# Mutating a nanobody against a spore germination protein domain

The target is a bacterial spore germination immunoglobulin-like domain-containing protein.

Target sequence: MKLTVLSLGFVLLSGWLTNPHIASSSIPVEPSPAQQSVLVDGLPVPIPEYSNELFQNVTVQKIGEDKYAVQGKARVFEGVIDYVVEDGHNELAKGTAKADKAAPGWGEFHFLLQVKKAEPNSTLILVLFEESGKDDGQRLAELPIALPER

Starting nanobody, numbered sequentially along the chain: QVQLQESGGGTVQPGGSLKLSCSAAPESKFRLRVRGWFRQAPGQEREFVAGISFRGGTTYYADSVKGRFTISRDNAMNAVYLQMNSVKAEDTAVYYCAAMYYGRDVYGAGDYDYWGQGTQVTVSS

Co-folded model of the target and the binder:
């Protein structure tokens, strides 16, 4: 059972003008092959990596029942990375992480995330972004990442 | 929209002190990323002097003013100040208040979205 939600944020087919926003949910970005790997049956298998204009080499590993490790590089104002965790229509978590360098440089970051599903059959989406200076905290360069199930 | 107004400029002797103020219109918010000061002497490019971020409270200074100038903010007054101590003849310039909304480079004038009209500071014996 998989719901496809056309929403704000990333749209795989750029140039969609018919449905600019439906809900606050995000569509996950397709990962690229990672430079890192884990052993499966004694063979290295690449860990998925996520990137966009402000975030590079982002990986997420499930490290416990409701715990995840998140790391990568960011080119953000004052090194502050904003994030939320969403399950479609609900914001389940929010916070910040700090990169070791600020824009215009690329800084490395690592943080731990603990979040529990509100609905057992939901998919959790981690969205990394840079908060703008606008009153509503407009999200810049959103990077939506489906949290690994295992 | 942000409206910026500088005040406090004037003539000061070398080694003296002067305090500049930058206020925003009452409708403005302190959610802007940076409020900063730039200066421009005749025939020169506008150069960064100091800045303060509102989210983190981080202060930034040009090397030429470190240890002599102090930037601060007063959120209740919706204002940012530049305390200029031990001033030098080279500090003579028009001083501009500026605000950053979307930019990322605190030191780059091109990253600032709003500018005041400027206030003259003259360091003269």
């Amino acid at each position: 059972m998989k719901l496809t939600v056309l929403s704000l944020g990333f749209v795989l087919l750029s140039g969609w003008l018919t449905n600019p926003h439906i809900a606050s949910s995000s569509i996950p970005v397709e990962p690229s092959p990672a430079q890192q790997s884990v052993l499966v049956d004694g063979l290295p298998v690449p860990i998925p990596e996520y990137s966009n204009e402000l975030f590079q080499n982002v990986t997420v590993q499930k490290i416990g029942e409701d715990k995840y490790a998140v790391q990568g590089k960011a080119r953000v104002f004052e090194g502050v990375i904003d994030y939320v965790v969403e399950d479609g229509h609900n914001e389940l978590a929010k916070g910040t992480a700090k990169a070791d360098k600020a824009a215009p440089g690329w800084g490395e970051f690592h943080f731990l995330l603990q979040v529990k599903k509100a609905e057992p059959n939901s998919t959790l989406i981690l969205v990394l972004f840079e908060e703008s200076g606008k009153d509503d905290g407009q999200r810049l360069a959103e990077l939506p990442i489906a949290l690994p199930e295992r | 929209q942000v409206q910026l107004q500088e005040s406090g400029g004037g003539t000061v002797q070398p080694g003296g002190s002067l305090k500049l103020s930058c206020s925003a219109a009452p409708e403005s918010k302190f959610r802007l990323r940076v409020r900063g000061w730039f200066r421009q002497a005749p025939g020169q490019e506008r150069e960064f002097v100091a800045g303060i971020s509102f989210r983190g409270g981080t202060t930034y200074y040009a090397d030429s003013v470190k240890g002599r100038f102090t930037i601060s903010r007063d959120n209740a007054m919706n204002a940012v100040y530049l305390q200029m101590n031990s001033v030098k003849a080279e500090d003579t310039a028009v001083y501009y208040c500026a605000a950053m909304y979307y930019g990322r480079d605190v030191y780059g004038a091109g990253d600032y979205d709003y500018w005041g009209q400027g206030t003259q500071v003259t360091v003269s014996s």

However plausible they look, all structures and binding effects here are computed predictions, not measurements.

## G103S

The starting design is the current lead, and its G103, in CDR3, just grazes the target's F77. What do you think: does G103S push affinity up or down?

Prediction: Down.

The mutant has no reliably modelled pose. Serine may crowd this spot, or the loop may need a backbone shape that suits glycine.

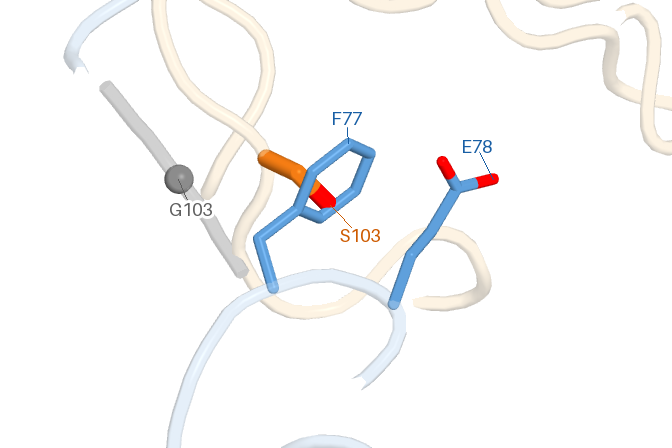
G103S laid onto the earlier design's pose near target F77 and E78, with the old side chain gray, the new one orange and target residues blue. The close-ups each come from a single predicted structure, whose polar contacts are dashed; only those that persist from model to model count as bonds in the text.

## V106K

The binder's V106, also in CDR3, lightly touches the target's F77. Is the V106K mutant worse at binding than the current lead?

Prediction: Yes, it is worse.

No dependable pose emerges. A long, charged lysine is probably a poorer neighbor for the phenyl ring than a compact, hydrophobic valine.

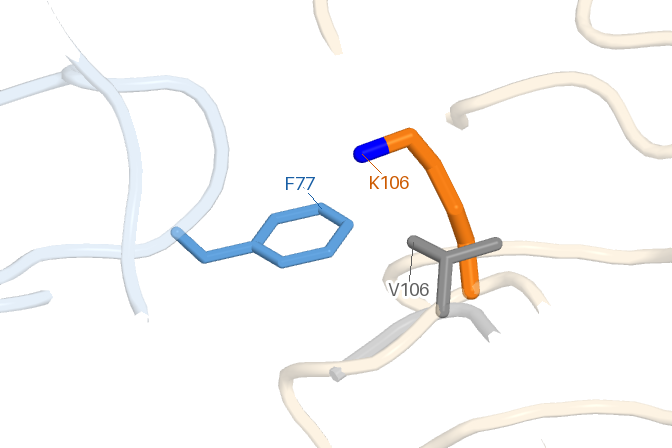
V106K beside target F77.

## Y60I

In CDR2, the binder's Y60 hydrogen-bonds to the target's E78. True or false: Y60I would outperform the current lead.

Prediction: False, it would underperform.

The mutant cannot be placed with confidence. Isoleucine has no hydroxyl to offer the carboxylate, so the lost hydrogen bond is a likely cause.

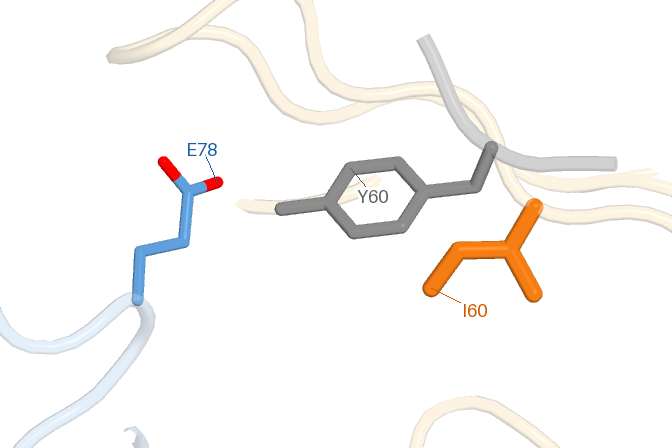
Y60I beside target E78.

## S53Y

The binder's S53, in CDR2, also hydrogen-bonds to the target's E78. Is the interaction likely to be reinforced by S53Y?

Prediction: No, likely undermined.

The binding mode becomes uncertain. Tyrosine keeps a hydroxyl but carries it much farther out, on a ring that may not fit.

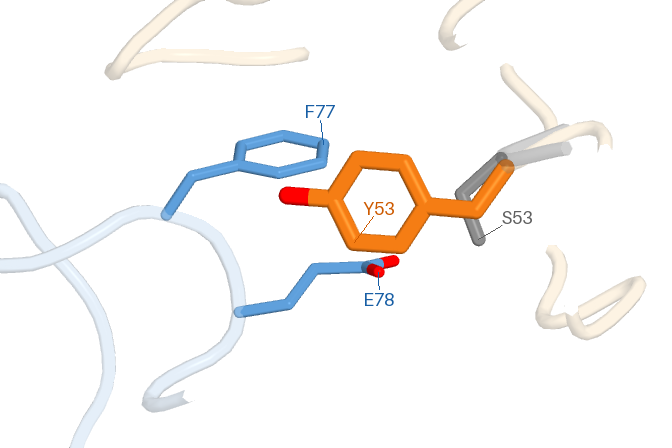
S53Y laid onto the earlier design's pose, with target F77 and E78.

## V34H

In CDR1, the binder's V34 rests against the target's F77. Should we worry that V34H might wreck binding?

Prediction: Yes, binding is expected to worsen.

There is no trustworthy pose to inspect. Histidine is larger and more polar than valine, and could spoil a close hydrophobic fit.

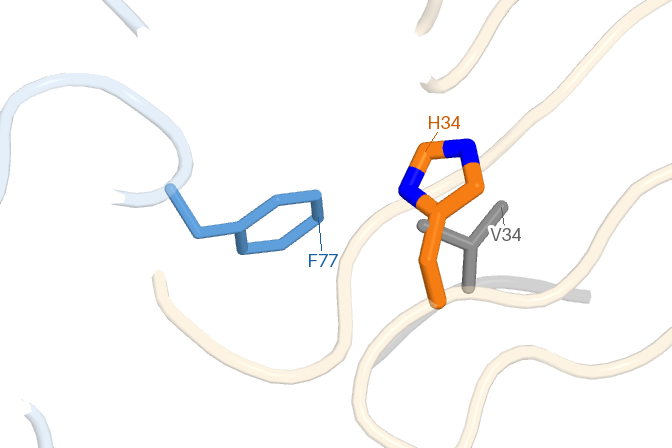
V34H beside target F77.

## Y101R

The binder's Y101, in CDR3, lies against the target's G133 and K134 and makes a backbone-to-backbone hydrogen bond with G133. Would you say Y101R moves affinity up or down?

Prediction: Neither direction, it seems.

R101 holds no lasting contact, and the binder's R104 stops packing against the target's E130. The contacts do not explain the tie, but it suggests that the tyrosine ring is dispensable. The current lead stays.

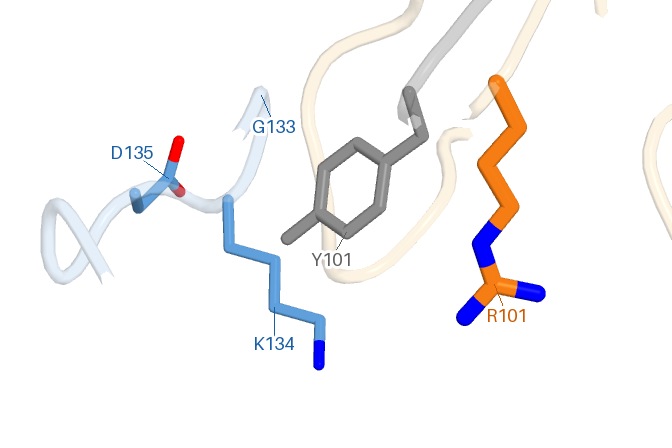
Y101R with target G133, K134 and D135.

## G103P

Return to the binder's G103 and its glancing contact with the target's F77. Does the G103P mutant bind less well than the current lead?

Prediction: Yes, less well.

Its placement is unresolved. Proline adds bulk and restricts the backbone, so either explanation offered for serine could apply here too.

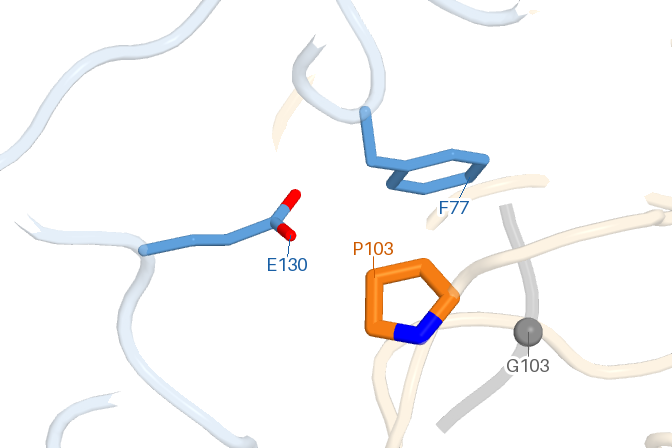
G103P with target F77 and E130.

## S53T

S53T adds a methyl group to the binder serine that hydrogen-bonds to the target's E78. True or false: this mutant would beat the current lead.

Prediction: False, it would fall short.

Even this conservative mutation leaves the pose in doubt. A hydroxyl alone is apparently not enough, and the site may be too tight for a branched side chain.

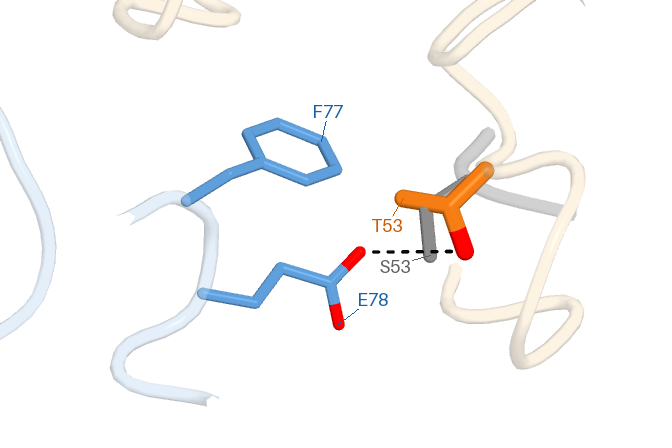
S53T with target F77 and E78.

## S53R

S53R puts a positive charge in place of that serine, a partner of the target's acidic E78. Is it likely to strengthen the interaction?

Prediction: No, likely to weaken it.

No convincing pose is found. A salt bridge is conceivable, but arginine, like tyrosine and threonine, may simply be too large.

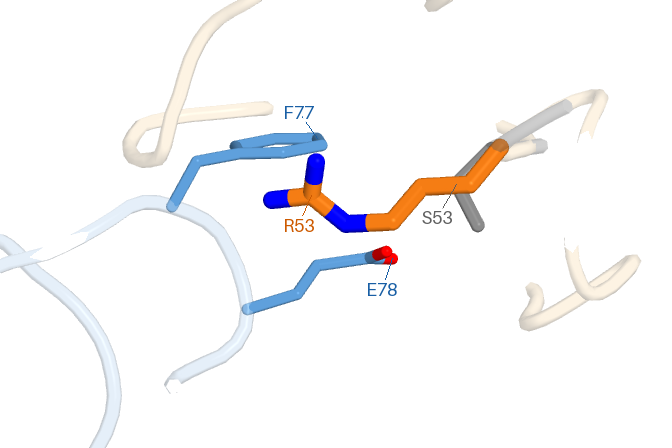
S53R laid onto the earlier design's pose, with target F77 and E78.

## G56L

The binder's G56, in CDR2, only brushes the target's E78. Is there reason to fear that G56L will damage binding?

Prediction: No, it should enhance it.

L56 packs against the target's E78 and V80. Elsewhere, the binder's S53 and V106 settle against F77 and its T58 gains a hydrogen bond to E78, although its R104 loses packing with E130. Leucine plausibly fills empty space, meeting valine and the nonpolar stem of glutamate. This mutant becomes the current lead.

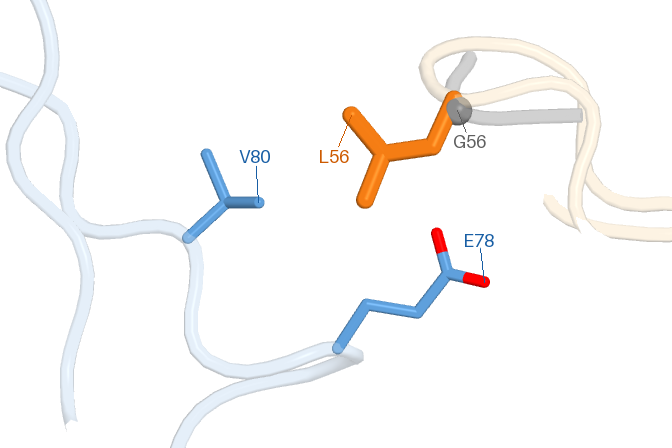
G56L with target E78 and V80.

## S53R on the G56L background

In the current lead, the binder's S53 packs against the target's F77 as well as hydrogen-bonding to E78. In this setting, which way does S53R push affinity?

Prediction: Down, by a lot.

Again the pose is unreliable. With serine nestled against both target residues, there seems to be little room for arginine.

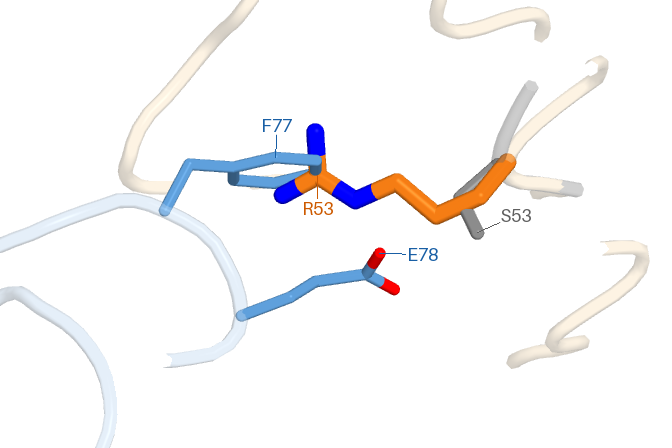
S53R laid onto the earlier design's pose, with target F77 and E78.

## R55H

The binder's R55, in CDR2, forms salt bridges with the target's D82 and E131. Is the R55H mutant a poorer binder than the current lead?

Prediction: Yes, far poorer.

It finds no well-defined position on the target. Histidine is shorter and mostly uncharged at neutral pH, so it probably cannot bridge these carboxylates.

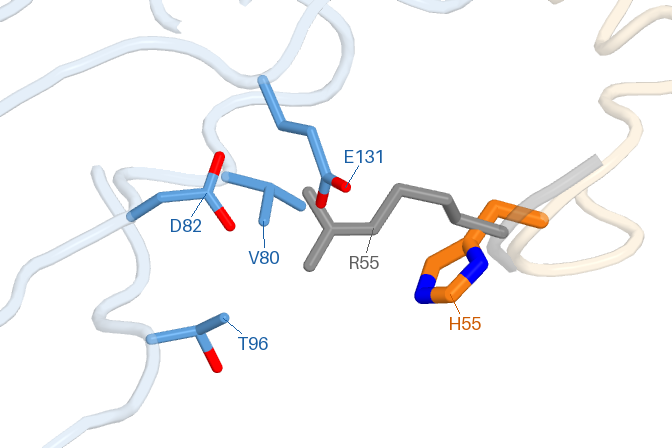
R55H with target V80, D82, T96 and E131.

## Y101Q

The binder's Y101 still lies against the target's G133 and K134, with its backbone bonded to G133. True or false: Y101Q would outperform the current lead.

Prediction: False, the two would tie.

Q101 only skims those residues. As with arginine, losing the ring appears to cost little, and the current lead is kept.

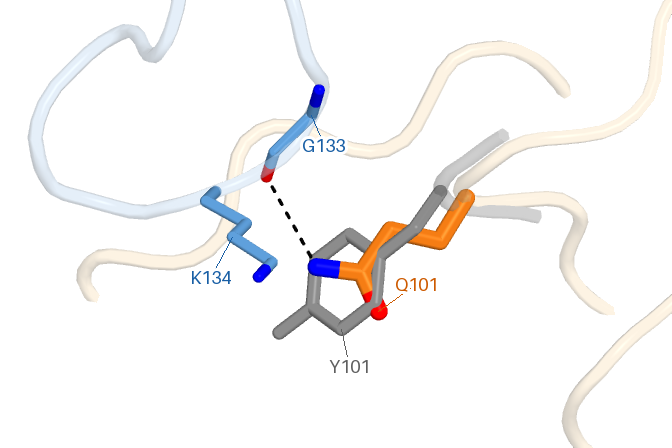
Y101Q with target G133 and K134.

## T58N

In CDR2, the binder's T58 hydrogen-bonds to the target's E78. Would T58N be likely to reinforce the interaction?

Prediction: Yes, likely reinforced.

N58 keeps the hydrogen bond, while the binder's S53 loses packing with the target's F77, and its Y101 with G133. The amide may meet the carboxylate at a better angle, but the contacts alone do not explain the gain. T58N joins G56L in the current lead.

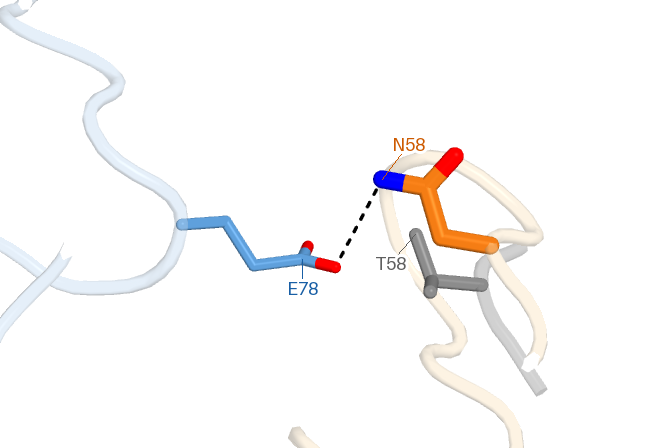
T58N beside target E78.

## G103L

The binder's G103 remains in faint contact with the target's F77. Should the prospect of G103L worry us?

Prediction: Yes, binding is expected to worsen sharply.

No credible pose results. Leucine could in principle pack against phenylalanine, but serine, proline and leucine together suggest that this position needs glycine's small size or backbone freedom.

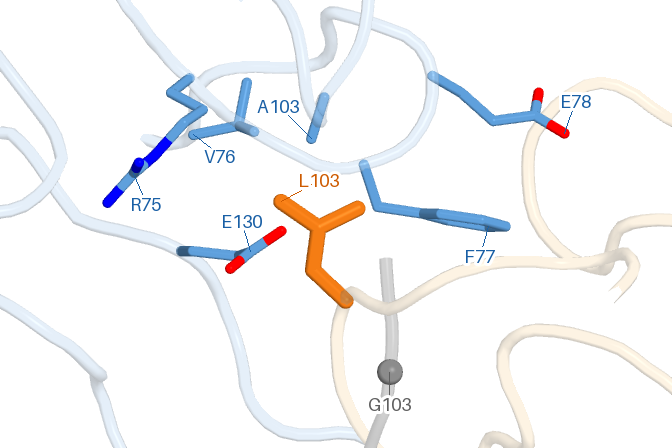
G103L with target R75, V76, F77, E78, A103 and E130.

## D105E

The binder's D105, in CDR3, has no persistent contact with the target. What is your guess for D105E: affinity up or down?

Prediction: Neither, apparently.

The longer E105 reaches the target's P104. The binder's M100 also gains packing with F77, and its Y102 a hydrogen bond to K134. Extra contacts need not improve predicted binding, and the mutation is not carried forward.

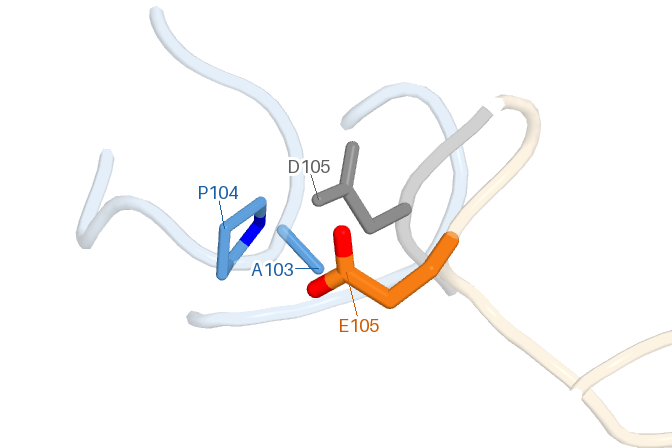
D105E with target A103 and P104.

## Y101L

In the current lead, the binder's Y101 now only grazes the target's G133. Is the Y101L mutant worse at binding?

Prediction: No, it is better.

L101 makes the backbone hydrogen bond with the target's G133 and packs against K134. The binder's L32 also bonds to G133, backbone to backbone, and its Y102 gains packing with S132 and a hydrogen bond to Q138. Leucine may suit the nonpolar stem of lysine better than arginine or glutamine does, while letting the loops sit closer than tyrosine allows. Y101L is kept.

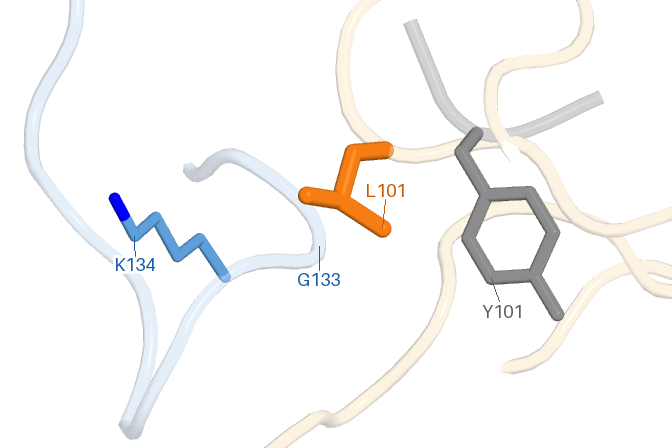
Y101L with target G133 and K134.

## The final design

The best design overall is G56L/T58N/Y101L. It is predicted to bind far better than the start, although its modelled interface is only moderately confident.

Final sequence: QVQLQESGGGTVQPGGSLKLSCSAAPESKFRLRVRGWFRQAPGQEREFVAGISFRLGNTYYADSVKGRFTISRDNAMNAVYLQMNSVKAEDTAVYYCAAMLYGRDVYGAGDYDYWGQGTQVTVSS

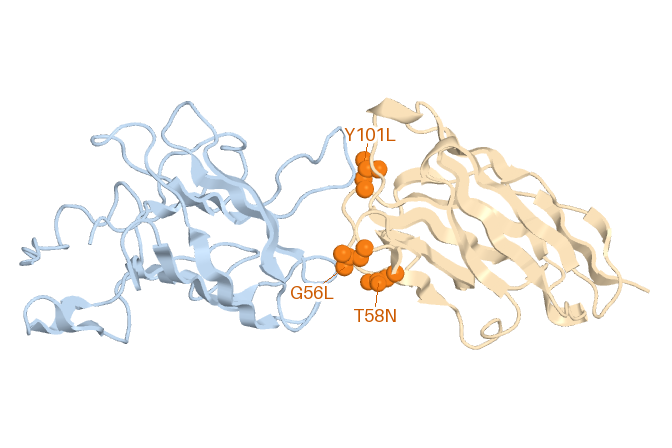
The final complex, with the target pale blue, the binder pale orange and side chains that differ from the start as orange spheres.

## What does this target want from a binder?

The predictions favor nonpolar packing around the target's F77, supplied by the binder's V34 and V106 with help from R33, S53 and R104. For the target's E78, they favor hydrogen-bond donors: a small serine at binder position 53, asparagine at 58 and tyrosine at 60, with leucine at 56 packing against E78 and V80.

The target's other acidic residues call for long, positive side chains. The binder's R55 bridges D82 and E131, while its R33 and R104 pair with E130, though of these only R55 was mutated.

The target's loop around G133 offers backbone hydrogen bonds, taken up by the binder's K29, R31, L32 and L101. Leucine is the favored side chain at 101, packing against K134, while the binder's Y102 covers S132, K134 and L140 and bonds to Q138.

On the binder, the predictions argue against replacing G103, enlarging S53, putting polar or charged bulk at 34 or 106, and giving up the arginine at 55 or the hydroxyl at 60.